The starting design was a nanobody (VHH) modelled against an SRPBCC family protein from Streptosporangiales. It sat across a mostly helical patch and the neighbouring loops, using its framework as well as all three CDRs. The structures and effects described here are all computed, and none has been checked at the bench.

Target: MFMFMPRSLFRLAVGAAAGYLLAVRPWHLRWGADDREVHADMPGDDLVAQPQYQATRAITVEAPPAAVWAWLVQLGGGYQPDSPPRPATSGHEEPPAQEPQDLKVGDTMRGGPGFVVEQIEPPQTLVMAVRGEDATTTCSVSLRGTEDGRTRMIFRVRIRAQPGVRGTTYLAMQDVGDFLTVRRQMLTIKERAESAR

Starting nanobody: QVQLQESGGGLVQPGGSLRLSCAASGFTFSNYFMSWVRQAPGEGREWVSTITSKGGSTYYADSVEGRFTIARDNVKNTLYLLMDSLKSDDTAVYYCARMDVNSNDPGFDYWGQGTQVTVSS

Predicted structure:
Amino acid sequence: MFMFMPRSLFRLAVGAAAGYLLAVRPWHLRWGADDREVHADMPGDDLVAQPQYQATRAITVEAPPAAVWAWLVQLGGGYQPDSPPRPATSGHEEPPAQEPQDLKVGDTMRGGPGFVVEQIEPPQTLVMAVRGEDATTTCSVSLRGTEDGRTRMIFRVRIRAQPGVRGTTYLAMQDVGDFLTVRRQMLTIKERAESAR
Amino acid sequence: QVQLQESGGGLVQPGGSLRLSCAASGFTFSNYFMSWVRQAPGEGREWVSTITSKGGSTYYADSVEGRFTIARDNVKNTLYLLMDSLKSDDTAVYYCARMDVNSNDPGFDYWGQGTQVTVSS
């Protein structure tokens, strides 16, 4: 017995795609961000002048901007949230050495797709870019202090892909995968920055 | 085994100065970011300052910036907090804490026993 896709499976696939495009995607592209944050200009926006993909995400961190910044730059030294956890050194081995302590323009971030620091203004602004053969991607991080001593941490991702099937495929994969990666990174920084409390 | 031991606390008058030390052992000190965290009587912990592994950057809470200086000596495996222009609000137990590089636990994995700083008002 052989068949093409049944009409019911085709309708389920079309329904799933519509649900993603109409409900999930608009939500994840601005996860946690308010309207002001979504529409604000951010440092680094000009590095990708006409993005085919933009996401602006934000969370509140219960720590001052300088504390959040210290964890942000430490994690840029090689930690990847989606890698297997490094073994805890419960009396056996020391953890791996941390990478360079002072990020500066031109440095390559460890443990990712090769983001290079384009702009850095501690403790408020970090702009990174990766220029691959299929696309250019920027990730901009802004830390804004609130009056009660907390931090709004804002991540903006902008992507411009090469024309054609390869670029379109790259954008489709990033549309699904970018949120999972960025959300995990943001929540990791939040958890660590709040650990002093 | 990792050990952090603070010293240098004491009683000081407002406007005075104090230097805290934290002796580190049992790990490669120069590989870790280190922090000072304080806890006033009856209050939660408050982050004070952080220094990077090689000492190239320092970060401070707004309440202490301009008055406190964090430093480290990677030859002597010692962390310092130089406190100037002390106020009564600075009265607290001061802890030395190591910033963890692994992801499974909260960010500070080892703490010292603390040293008391009291600024008489």

Numbering is sequential along each chain, with no antibody scheme applied. Binder residues F33, W47, T50, Y59 and M99 covered the target's largely helical stretch from P64 to Q74. Framework V37 and R45 rested on target A196, and F108 of CDR3 bridged target W71 and A196. Elsewhere in CDR3, V101 lay against target P95 and Q98, S103 hydrogen-bonded to target Y79, and the backbones of D100 and N102 bonded to target R192. In CDR2, S57 hydrogen-bonded to target D102.

Each mutant was built on the best design so far, the incumbent, and compared with it.

## Mutant 1: T52Y+V101M+N102D

With T52Y+V101M+N102D, computed binding went down sharply. Binder T52 had only grazed target D102, V101 had lain on target P95 and Q98, and the N102 backbone had bonded to target R192. The mutant could not be placed reliably, so there were no new contacts to inspect and no way to divide the blame among the changes. The starting design remained the incumbent.

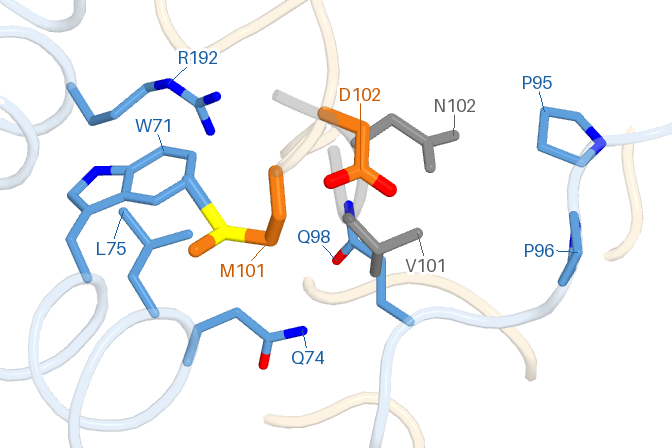
V101M and N102D near target W71, Q74, P95, Q98 and R192, with old side chains in gray, new ones in orange and target residues in blue. These views use one predicted model apiece and draw its polar contacts as dashes; a bond that most other predictions lack is treated as absent in the text.

## Mutant 2: P106G

P106G raised the predicted affinity. The CDR3 proline had made no lasting contact, whereas the glycine backbone hydrogen-bonded to target S195. Binder V101 also gained contact with target W71 and L75 and a backbone bond to Q74. In exchange, binder M99 left target A70, and the D100 and N102 backbones lost their bonds to target R192.

Proline restricts the backbone and lacks an amide hydrogen, so glycine probably let the loop settle differently against the helices. This mutant became the incumbent.

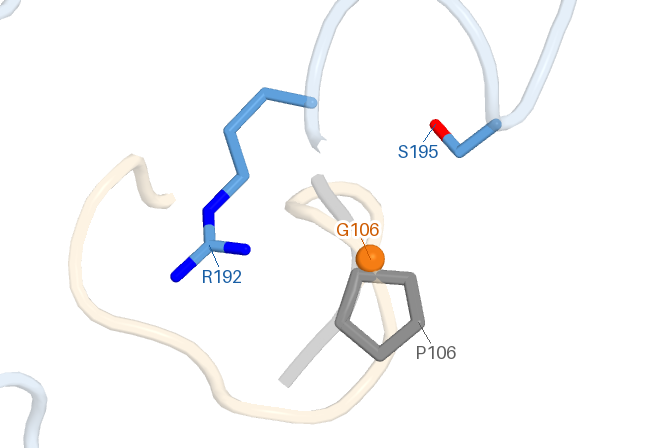
P106G with target R192 and S195.

## Mutant 3: S57T

The modelled interaction got weaker with S57T. In the incumbent, this CDR2 serine only brushed target D102, and threonine did the same. The one contact lost was over in CDR3, the backbone bond from V101 to target Q74. Threonine keeps the hydroxyl and adds a methyl branch, but the local contacts did not explain why that should hurt. Serine stayed.

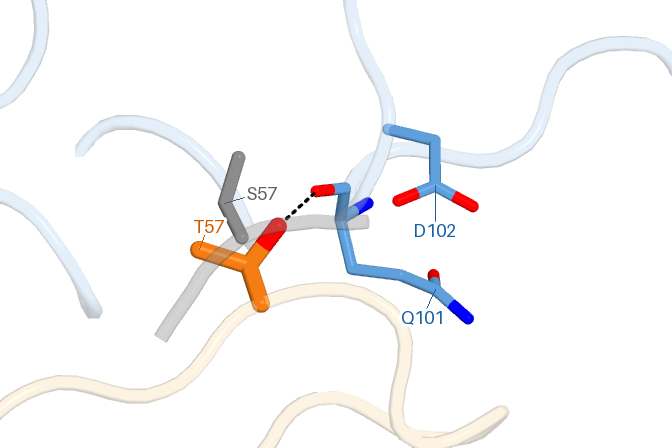
S57T beside target Q101 and D102.

## Mutant 4: N31R

N31R left computed binding about where it was. The CDR1 asparagine had made glancing contact with target E94 and E99, and the longer, positively charged arginine formed a salt bridge with E99. Such pairs on a flexible loop often repay little more than the cost of shedding water and ordering the side chains, which may have applied here. The incumbent was unchanged.

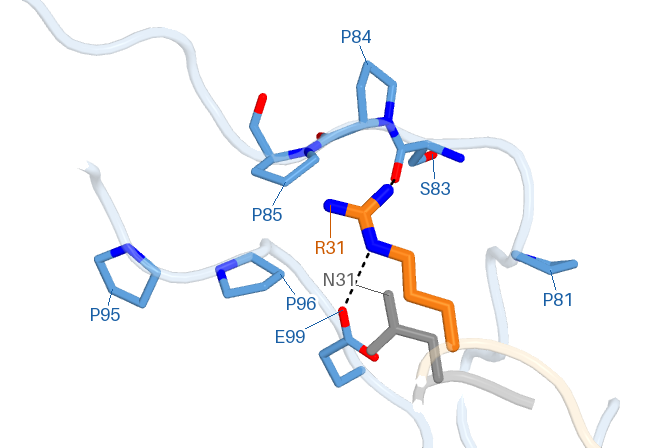
N31R among target loop residues including P95, P96 and E99.

## Mutant 5: R98L

R98L made the nanobody far less likely to bind, by the model. Binder R98, at the base of CDR3, had no persistent contact with the target, yet leucine there left no trustworthy pose. An arginine at this spot often braces the loop in antibody domains, so an indirect structural role seemed plausible. The change was dropped.

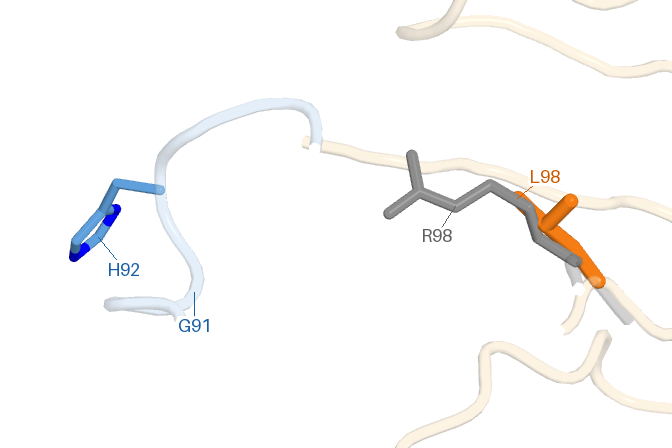
R98L with target G91 and H92.

## Mutant 6: F33H

Predicted affinity was much lower with F33H. Histidine still rested on target Q74, as the CDR1 phenylalanine had, and binder R45 picked up target R197, but the V101 backbone lost its bond to target Q74. The smaller, more polar ring probably covered this part of the helix less well, although the contact differences were modest for so large a drop. Phenylalanine was retained.

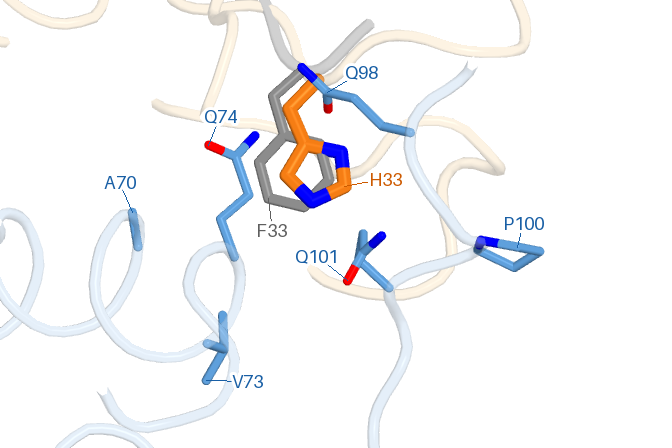
F33H near target A70, V73 and Q74.

## Mutant 7: R98G+N102H

R98G+N102H was predicted to destabilize the complex severely. Binder R98 had held no steady contact, and N102 had only skimmed target Y79, P85, R86 and R192. No dependable pose emerged for the mutant, and it was discarded. Since R98L alone had done similar damage, losing the arginine was the likelier cause, but the effect of N102H could not be separated.

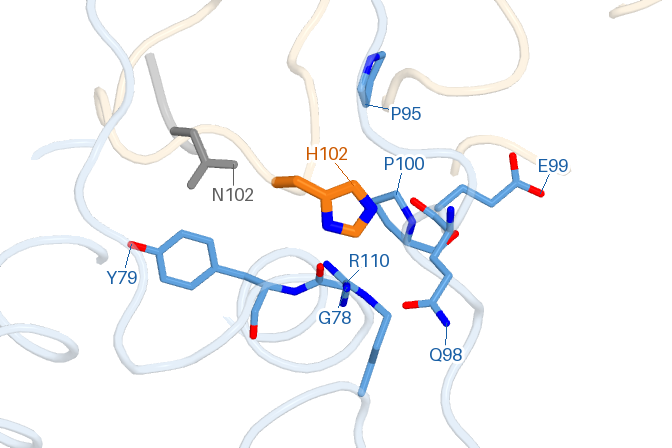
N102H laid onto the earlier design's pose, near target G78, Y79, P95 and Q98.

## Mutant 8: V101M+N104D

Computed binding went up with V101M+N104D. Binder V101 had touched target W71, Q74 and L75, with backbone bonds to Q74 and R192. Methionine kept the W71 and Q74 contacts and the R192 bond, gave up the others, and reached target Y79, T188 and I189. Binder N104 had grazed target P87, while aspartate made no regular contact.

The long, flexible, nonpolar methionine appeared to fill the space between the target helices better than valine. The changes were not tested singly, however, so a contribution from the aspartate's charge remained possible. V101M had also been part of mutant 1, suggesting that its companions or the proline-containing loop caused that drop. Both changes were carried forward.

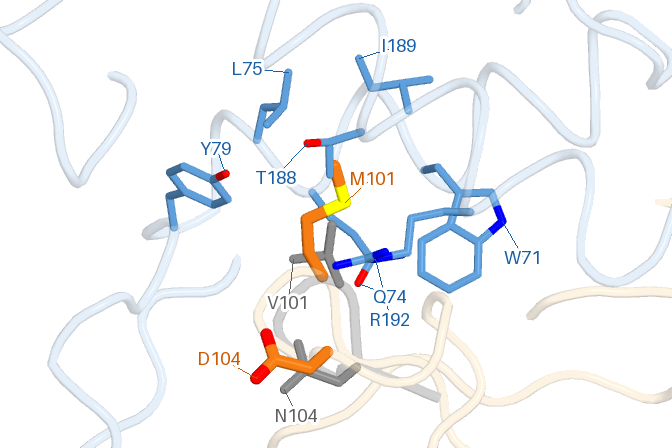
V101M and N104D with target W71, Q74, Y79, T188, I189 and R192.

## Mutant 9: G106I

G106I weakened the modelled interaction drastically. The glycine backbone had bonded to target S195, and with isoleucine the nanobody had no reliable placement. A bulky, beta-branched residue probably could not adopt the same backbone shape or fit so close to the helix. Glycine stayed.

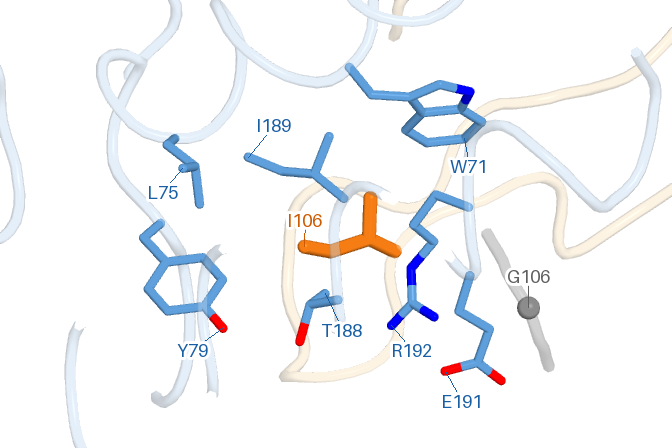
G106I laid onto the earlier design's pose, near target W71, T188, E191 and R192.

## Mutant 10: G106V

With G106V, predicted affinity was far lower. The backbone bond to target S195 disappeared, and valine made only marginal contact with target R192. Binder M101 lost its contacts with target Q74 and Y79 and its bond to R192, meeting target P95 and Q98 instead. A new backbone bond from binder D100 to target Q74 did not compensate.

Proline, isoleucine and valine had now all fared worse than glycine, suggesting that this position needed a small, flexible residue to seat the rest of CDR3. The incumbent stood.

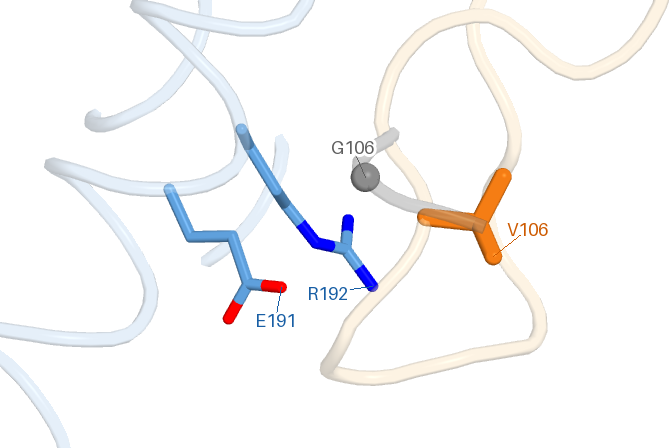
G106V beside target E191 and R192.

## Mutant 11: F33K

F33K sent computed binding steeply down. Phenylalanine had covered target V73 and Q74, while the lysine mutant gave no credible pose and was set aside. Replacing a flat, nonpolar ring with a flexible, charged chain likely cost both surface fit and hydrophobic burial.

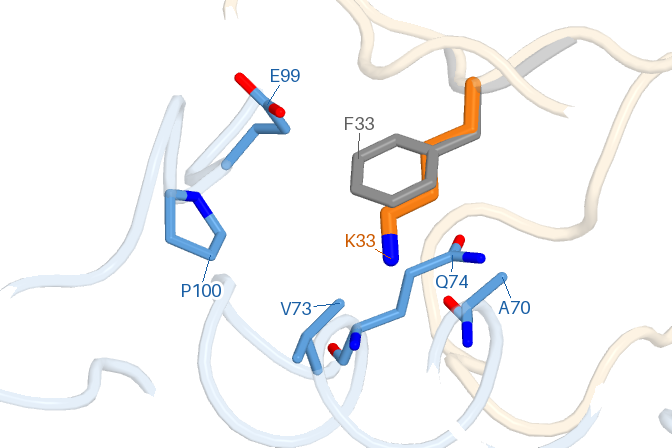
F33K laid onto the earlier design's pose, near target A70, V73, Q74 and E99.

## Mutant 12: D100E

D100E made no appreciable difference to predicted affinity. Aspartate and glutamate both sat at the fringe of target W71 and R192. The extra methylene preserved the charge and found nothing new to touch, which fitted the neutral result. The incumbent kept its aspartate.

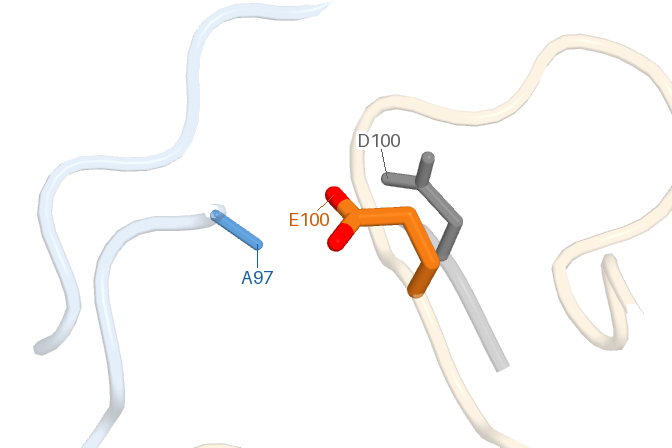
D100E with target A97.

## Mutant 13: Y59H

Y59H left the design much less likely to bind, by the model. The CDR2 tyrosine had lain against target W69 and A70, and the histidine mutant could not be positioned with confidence. As at binder position 33, the helix seemed to prefer a broad aromatic face to a small, polar ring. Tyrosine stayed.

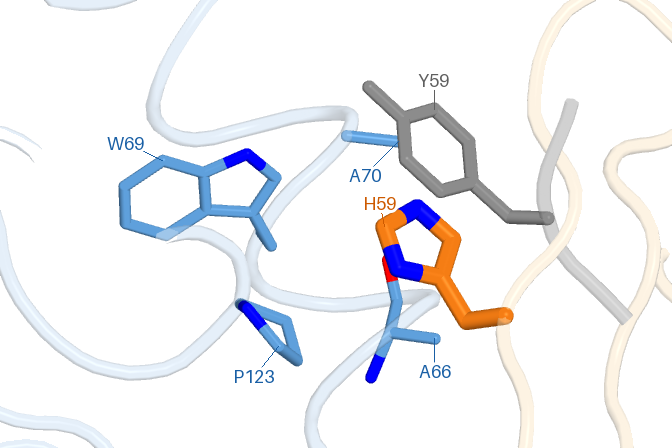
Y59H near target A66, W69, A70 and P123.

## Mutant 14: F33Q+G56M

The modelled interaction got much weaker with F33Q+G56M. Glutamine traded phenylalanine's contacts with target V73 and Q74 for a hydrogen bond to the target A70 backbone and contact with Q101. Methionine leaned on target D102, which glycine had scarcely reached. Binder N31 also met target Q98, and binder Y59 gained contact with target A66 and a hydrogen bond to W69.

These additions did not save the mutant, which was dropped. Given F33H and F33K, losing the phenyl ring was the probable cause, although G56M was never tested alone.

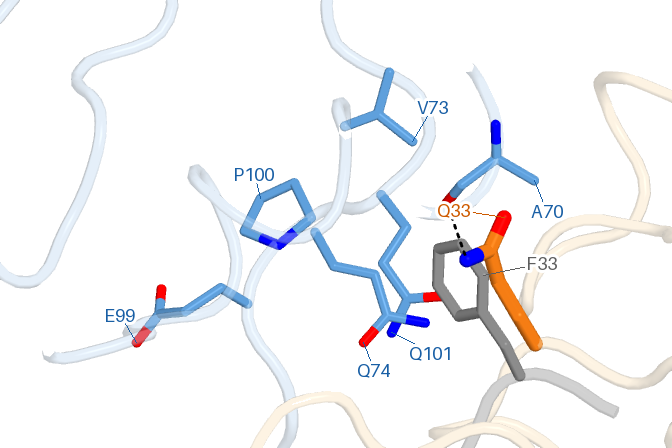
F33Q with target A70, V73, Q74 and Q101.

## Mutant 15: N31R+F108Y+D109S

N31R+F108Y+D109S was predicted to stabilize the complex. Binder N31 had touched target A97, whereas arginine lay on target P96 and formed a salt bridge with E99. Tyrosine kept phenylalanine's contacts with target W71 and A196 and extended them to S195. Binder position 109 had no steady contact before or after, and framework R45 gained contact with target A196.

N31R alone had been neutral on an earlier incumbent, so the gain may have come from the slightly larger aromatic side chain, the removed negative charge or the combination. All three changes were kept.

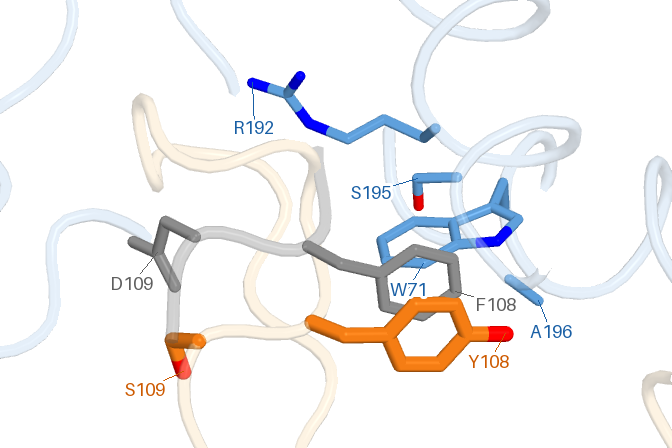
F108Y and D109S with target W71, R192, S195 and A196.

## Mutant 16: K54V+D100F+D105R

With K54V+D100F+D105R, computed binding fell a long way. Binder K54 and D105 had made no sustained contact, and D100 had only brushed target W71 and R192. The mutant had no reliable pose, so contacts could not explain the loss. Removing two acidic residues from CDR3 while adding bulk and positive charge may have reshaped the loop or made it less compatible with target R192. None of these changes was kept.

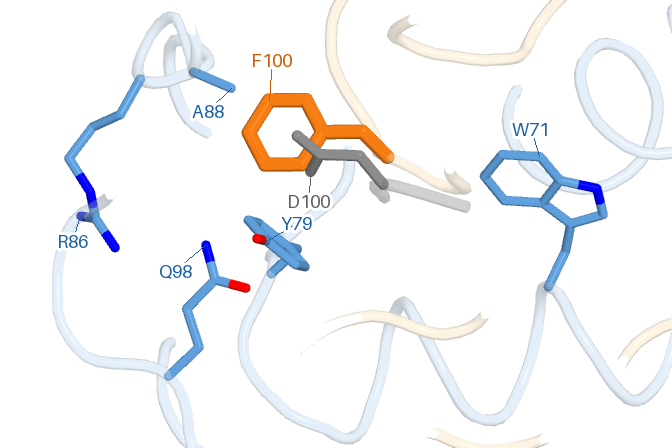
D100F near target W71, Y79, R86 and Q98.

## The final design and the target's preferences

The best design was mutant 15, carrying N31R+V101M+N104D+P106G+F108Y+D109S relative to the start. Its predicted affinity was much higher than the starting design's, and its interface was modelled with confidence.

Final nanobody: QVQLQESGGGLVQPGGSLRLSCAASGFTFSRYFMSWVRQAPGEGREWVSTITSKGGSTYYADSVEGRFTIARDNVKNTLYLLMDSLKSDDTAVYYCARMDMNSDDGGYSYWGQGTQVTVSS

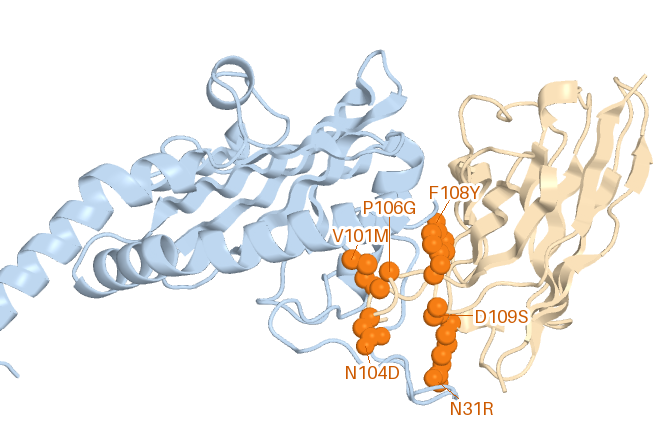
The whole final complex, with the target in pale blue, the binder in pale orange and side chains that differ from the start as orange spheres.

The predictions favored aromatic and nonpolar cover over the target helices. Binder F33 sat on target V73 and Q74, Y59 on target W69 and A70, and W47 on target P64, A66 and A67, with binder T50 and M99 closing in around target A70. Binder Y108 spanned target W71, S195 and A196. Framework V37 and R45 held target A196, and R45 also bonded to the target backbone at A196 and R197.

In CDR3, the favored arrangement paired glycine at 106 with a long nonpolar side chain at 101, which finally lay on target W71, Q74, L75 and Y79. The backbones of binder M101 and S103 bonded to target R192. Either acidic residue suited binder position 100, and the salt bridge from binder R31 to target E99 was compatible but brought no clear gain alone.

The predictions argued against polar replacements for binder F33, histidine at 59, threonine at 57, and proline or beta-branched residues at 106. They also favored leaving binder R98 alone, even though it made no steady contact with the target.